Client: A tyrosine on one of the target's helices has several binder side chains gathered around it, which makes it a landmark for this site. The target is the ribosomal protein eL8/eL30/eS12/Gadd45 domain-containing protein from an Acholeplasmataceae bacterium.

Its sequence is: MNKGLQIIGLAYKAGKLVTGEDKVLRMLKQNKLCLVLVAKDASPKTIDKFDRKAYFYKTPINLDYTCDELSQSIGKPMIKILGLTDKGFFEALKRNLNGGAMHES

The starting minibinder, 88 residues long, is: QSLAEVAEELAEILIYVKDEEYEEVRRKLLERIRSSPSYRRFFEKFLGITDDEAFFRKLEGLSVDEFFELLRRMVRRYYFEEAVKKSQ

How do they meet?

Consultant: The complexes are computer models and every outcome is a prediction drawn from them, so nothing here is measured. Your landmark is target Tyr55, touched by binder Leu14, Ile15 and Val75. Nearby, target Arg52 hydrogen-bonds to the binder's backbone where helix 1 ends. On binder helix 5, Arg76 forms a salt bridge with target Asp51, while Phe80 settles among target Pro60, Phe90, Lys94, Leu97 and Gly99. Each candidate carries one binder substitution and is compared with the working design, meaning the best so far.

Client: What does p.Arg76Met do in helix 5?

Consultant: It ranks far worse. Arginine pairs with target Asp51 and lies against target Ile61 and Leu63, whereas the methionine candidate cannot be placed reliably on the target. Methionine is long but uncharged, so the missing salt bridge is a likely cause.

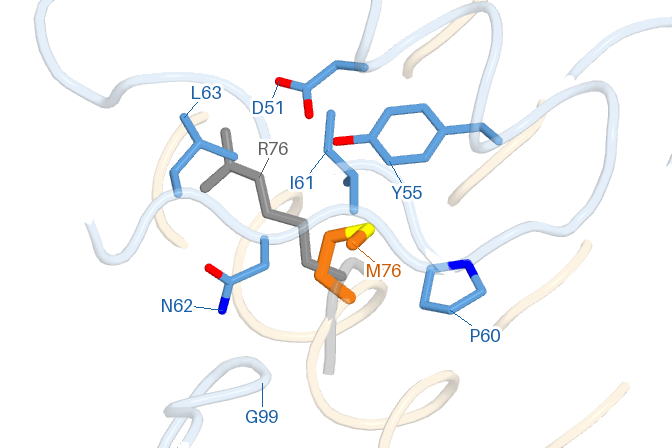
The substitution p.Arg76Met is overlaid on the earlier pose, with the old side chain gray, the new one orange and target residues, including Asp51, Ile61 and Leu63, blue. Each close-up shows one of several predicted models, with close polar atoms joined by dashes; the text counts only contacts that most of the models share.

Client: And p.Tyr16Asp, in helix 1?

Consultant: The ranking is about the same. Tyrosine only grazes target Arg52 and Phe56, and aspartate only grazes Arg52, forming no salt bridge despite its charge. The starting sequence remains the working design.

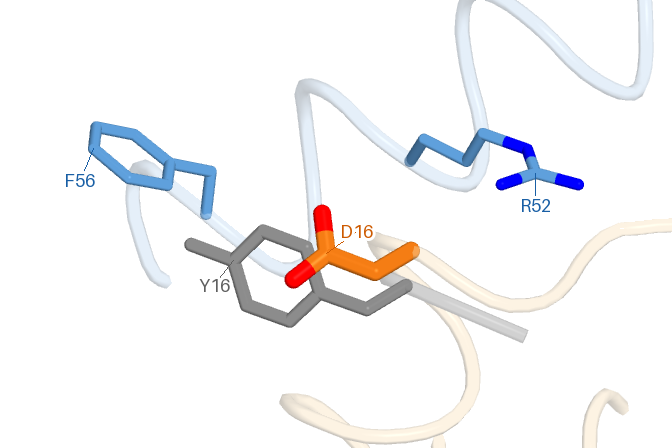
The substitution p.Tyr16Asp is shown beside target Arg52 and Phe56.

Client: How does p.Tyr79Leu fare, in helix 5?

Consultant: It brings a large predicted gain and becomes the working design. Tyrosine hardly reaches target Lys58 and Pro60, but leucine nestles against target Tyr55, Lys58, Thr59 and Pro60. A compact, branched hydrophobic side chain seems to fit where the target's helix meets its loop better than a long, flat ring does.

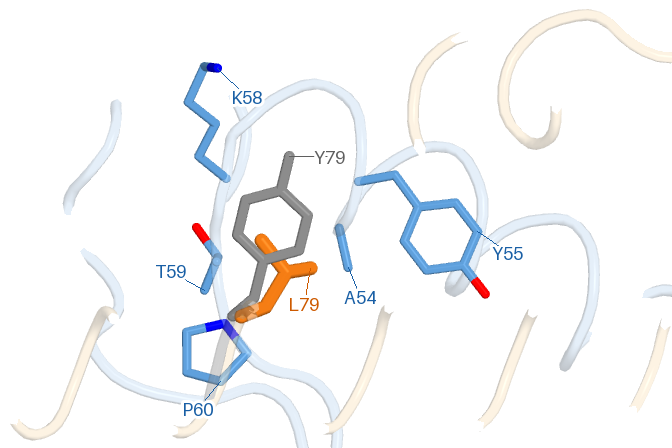
Target Ala54, Tyr55, Lys58, Thr59 and Pro60 appear around p.Tyr79Leu.

Client: With Leu79 in place, what about p.Glu8Asp in helix 1?

Consultant: It ranks level and is not kept. Glutamate has no lasting contact, while aspartate forms a salt bridge with target Lys58. Packing on target Pro60, Phe90 and Ala101 is reduced elsewhere, which may offset it, and exposed salt bridges often add little anyway.

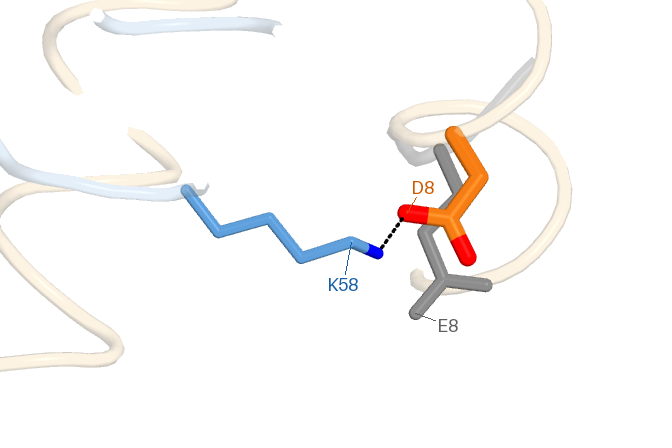
The substitution p.Glu8Asp is drawn with target Lys58.

Client: What comes of p.Val75Trp, in helix 5?

Consultant: A predicted loss. Both side chains rest on target Tyr55. Binder Ser87 gains a hydrogen bond to target Lys94, but binder Val84 parts from target Phe90, suggesting that the bulky ring shifts how the helix sits.

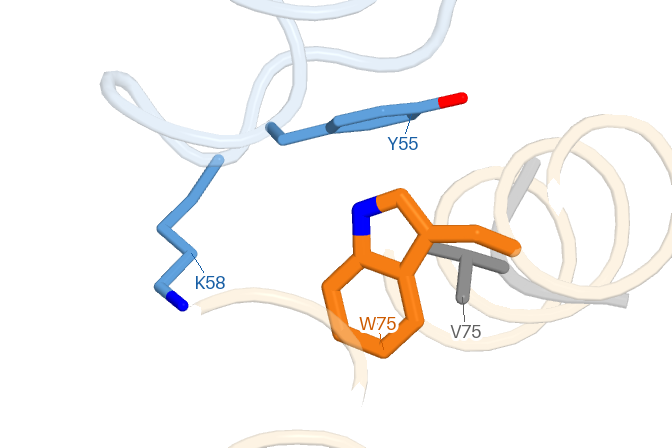
Target Tyr55 and Lys58 are shown near p.Val75Trp.

Client: And p.Arg77Lys, on the same helix?

Consultant: There is no real change, so arginine stays. In the working design, its backbone hydrogen-bonds to that of target Gly99, and it leans on target Ala101. Lysine merely brushes both, so these loop contacts appear to count for little.

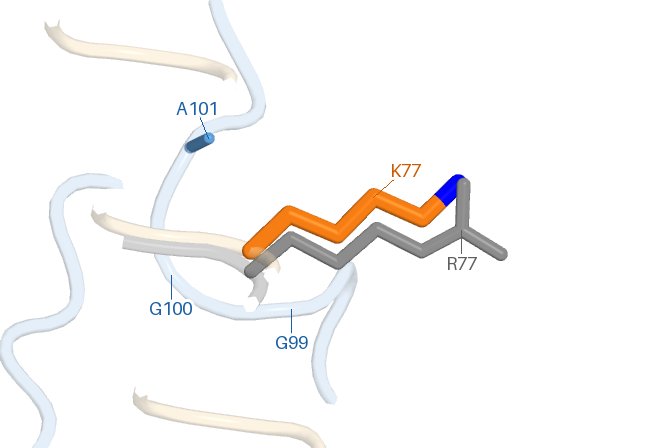
The substitution p.Arg77Lys appears with target Gly99, Gly100 and Ala101.

Client: What about p.Arg73Gln, a turn earlier?

Consultant: This candidate ranks about the same and is set aside. Arginine's salt bridge with target Glu104 gives way to a faint touch on target Gly100. That charge pair, near the end of the target chain, looks dispensable.

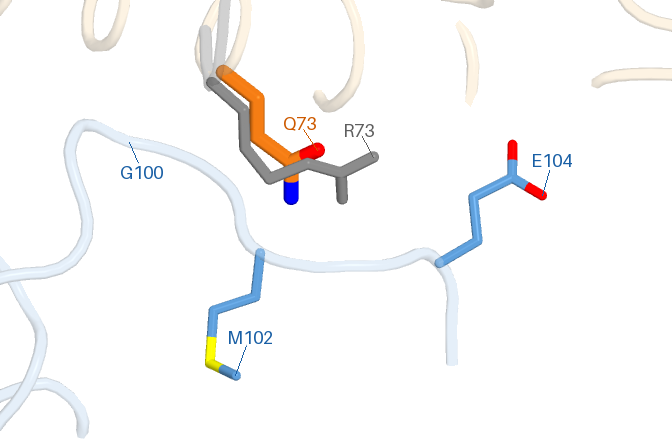
Target Gly100, Met102 and Glu104 are drawn around p.Arg73Gln.

Client: Back in helix 1, how does p.Leu14Trp do?

Consultant: It is a large predicted loss. Leucine lies against target Tyr55 while its backbone hydrogen-bonds to target Arg52. Tryptophan instead presses on target Asp51 and Arg52, without that bond. Although binder Ala11 now reaches Tyr55, binder Val17 loses its own bond to Arg52 and binder Ile15 leaves target Phe56. The larger ring probably unseats this end of the helix.

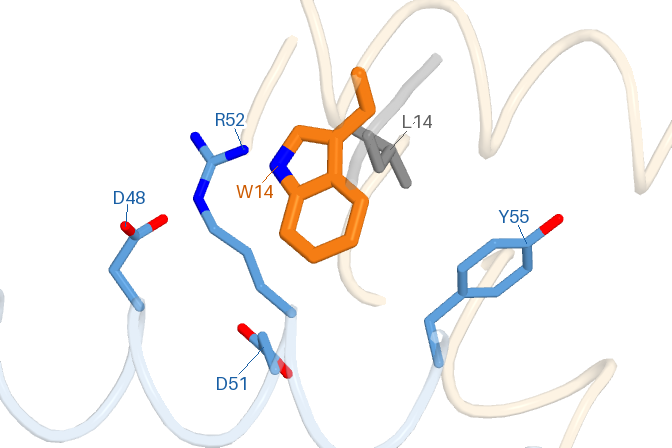
The substitution p.Leu14Trp is shown with target Asp48, Asp51, Arg52 and Tyr55.

Client: And its neighbour, p.Ile15Arg?

Consultant: That ranks far worse. Isoleucine covers target Tyr55 and Phe56 and bonds through its backbone to target Arg52, but with arginine no dependable binding arrangement emerges. Plausibly, a positive charge is unwelcome on this aromatic patch so close to Arg52.

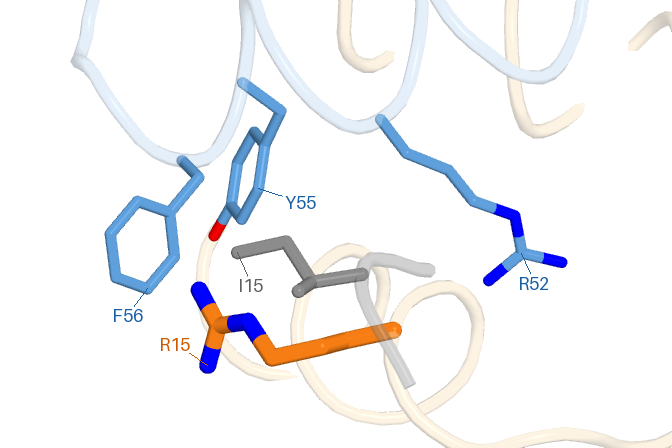
Target Arg52, Tyr55 and Phe56 appear beside p.Ile15Arg.

Client: What does p.Arg77Ser give in helix 5?

Consultant: Neither a predicted gain nor a loss, and it is not adopted. Serine hydrogen-bonds to the backbone of target Gly99 and Gly100, and sits against Gly100 rather than Ala101. As with lysine, the position seems tolerant.

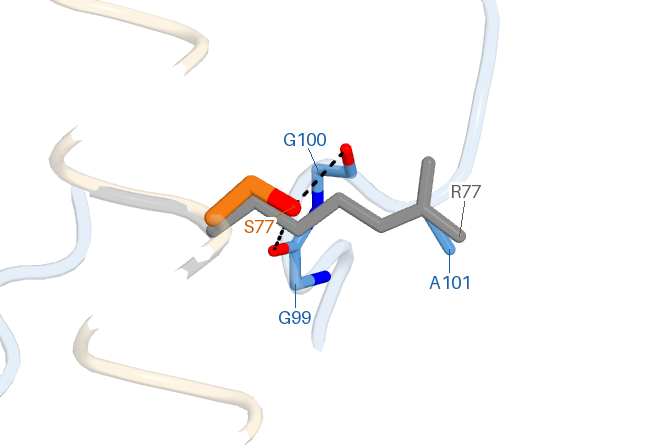
The substitution p.Arg77Ser is drawn with target Gly99, Gly100 and Ala101.

Client: How about p.Arg76Trp, next door?

Consultant: The predicted loss is large. Where arginine engages target Asp51, Ile61 and Leu63, tryptophan leaves the binder's placement uncertain. Neither flexible methionine nor a broad ring replaces it, which suggests that the site needs arginine's charged tip.

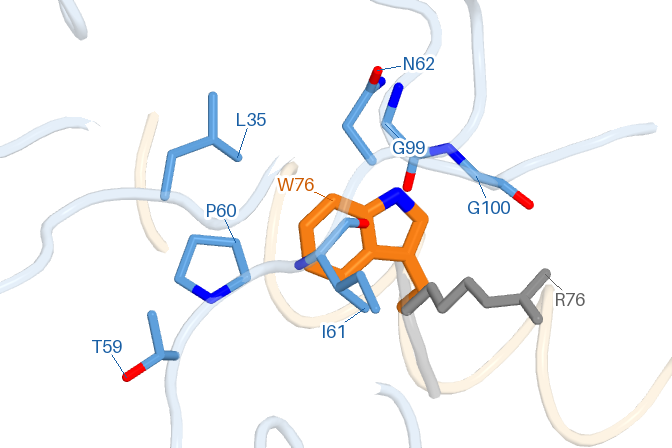
The substitution p.Arg76Trp is overlaid on the earlier pose near target Pro60, Ile61, Asn62 and Gly99.

Client: And p.Val17Glu, in the loop after helix 1?

Consultant: It ranks worse. Valine's backbone hydrogen-bonds to target Arg52, whereas glutamate scarcely meets that residue. An opposite charge nearby apparently cannot make up for a well-placed backbone bond.

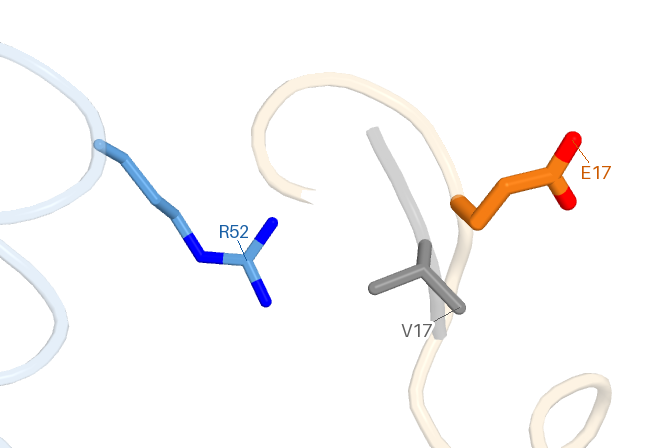
Target Arg52 is shown beside p.Val17Glu.

Client: What happens with p.Lys45Leu, in helix 3?

Consultant: The ranking holds steady, and lysine is retained. Neither side chain keeps any contact with the target, so swapping a charge for a hydrophobic group presumably goes unnoticed at the interface.

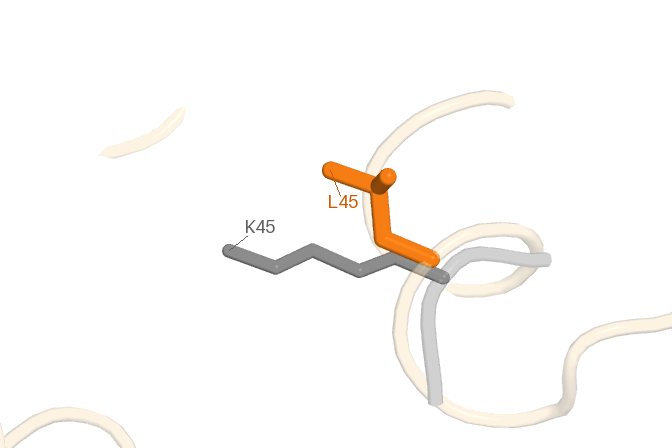
The substitution p.Lys45Leu is shown with no target residue close enough to draw.

Client: How does p.Val75Met compare, in helix 5?

Consultant: It ranks better and becomes the working design. Methionine rests on target Tyr55, as valine does. Binder Leu79 picks up target Ala54 while releasing Pro60, and some contacts with target Gly99 and Ala101 lapse. Since tryptophan ranks worse here, the benefit may come from extra reach in a slim, flexible side chain, though the contacts alone do not settle it.

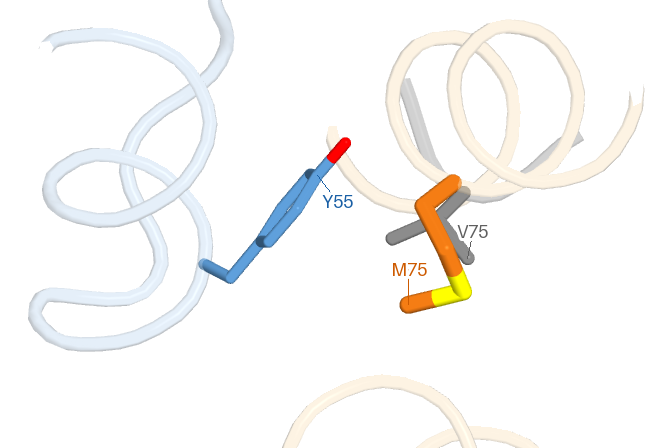
The substitution p.Val75Met appears with target Tyr55.

Client: With Met75 and Leu79 carried forward, what about p.Leu47Ala in helix 3?

Consultant: It comes out even and is not taken up. Leucine has no stable target contact, and alanine only skims target Met102. Binder Leu70 lets go of that methionine at no evident cost.

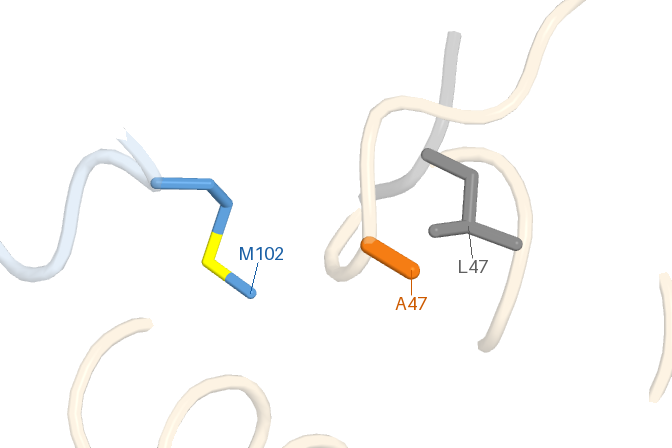
Target Met102 is drawn near p.Leu47Ala.

Client: What does p.Glu8Asp do on this working design?

Consultant: Again it ranks about the same, so glutamate stays. A glancing contact with target Lys58 becomes a salt bridge, this time with nothing lost elsewhere. That supports the idea that the bridge itself is worth little.

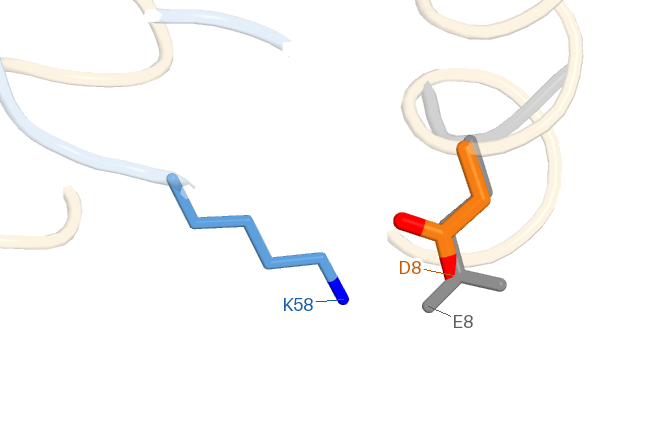
Target Lys58 appears beside p.Glu8Asp.

Client: And p.Ala83Val, further along helix 5?

Consultant: That is a predicted loss. Both residues sit against target Pro60 and Phe90. Binder Leu70 leaves target Met102, but it does so harmlessly with p.Leu47Ala, so the contacts offer no clear explanation. Valine may crowd a snug spot, and it generally suits a helix less well than alanine.

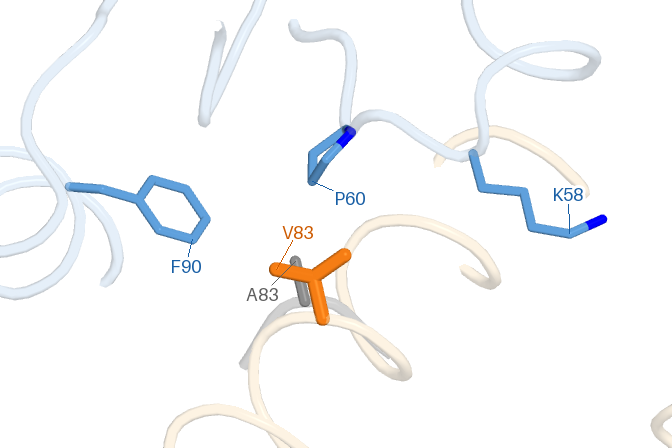
The substitution p.Ala83Val is shown with target Lys58, Pro60 and Phe90.

Client: How does p.Glu60Asp fare, in helix 4?

Consultant: Its ranking is essentially unchanged, and it is not kept. Neither acid holds a target contact. Elsewhere, target Met102 trades binder Leu70 and Arg73 for Arg77, another hint that this stretch of the target is undemanding.

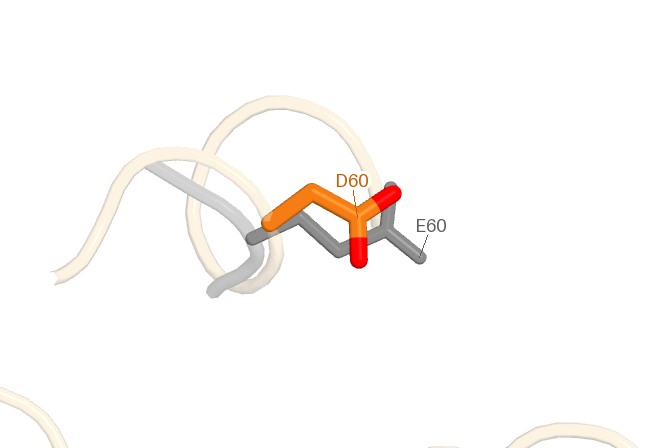
The substitution p.Glu60Asp appears with no target residue near enough to draw.

Client: Which design is best overall?

Consultant: The one carrying p.Tyr79Leu and p.Val75Met, which ranks far better than the start and has a confidently predicted interface.

Its sequence is: QSLAEVAEELAEILIYVKDEEYEEVRRKLLERIRSSPSYRRFFEKFLGITDDEAFFRKLEGLSVDEFFELLRRMMRRYLFEEAVKKSQ

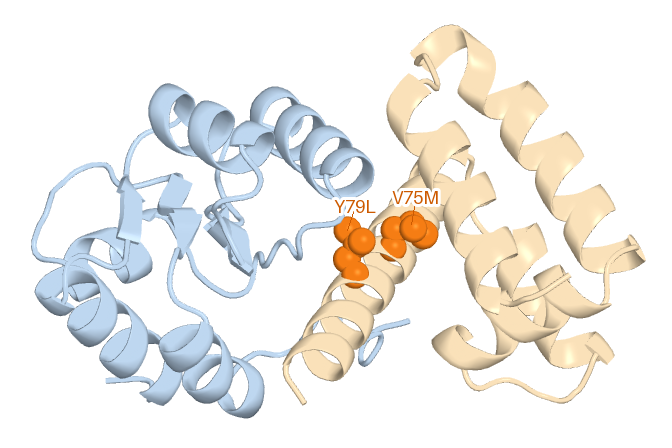
The whole final complex shows the target in pale blue and the binder in pale orange, with binder Met75 and Leu79 as orange spheres.

Client: So what does this target want from a binder?

Consultant: The predictions favor medium-sized hydrophobic side chains around target Tyr55: binder Leu14, Ile15, Met75 and Leu79. They also favor two polar anchors, binder Arg76 paired with target Asp51, and the backbone of binder Leu14, Ile15 and Val17 bonded to target Arg52. Against target Pro60 and Phe90, the small binder Ala83 is preferred to valine. Binder Phe80, Val84 and Ser87 extend the interface over target Phe90, Glu91 and Lys94, though no candidate tests them.

A salt bridge to target Lys58 or Glu104 makes little predicted difference, and the same goes for rearranged contacts along the target's tail. What the predictions disfavor in the binder is tryptophan at 14 or 75, arginine at 15, glutamate at 17, and a hydrophobic replacement for Arg76.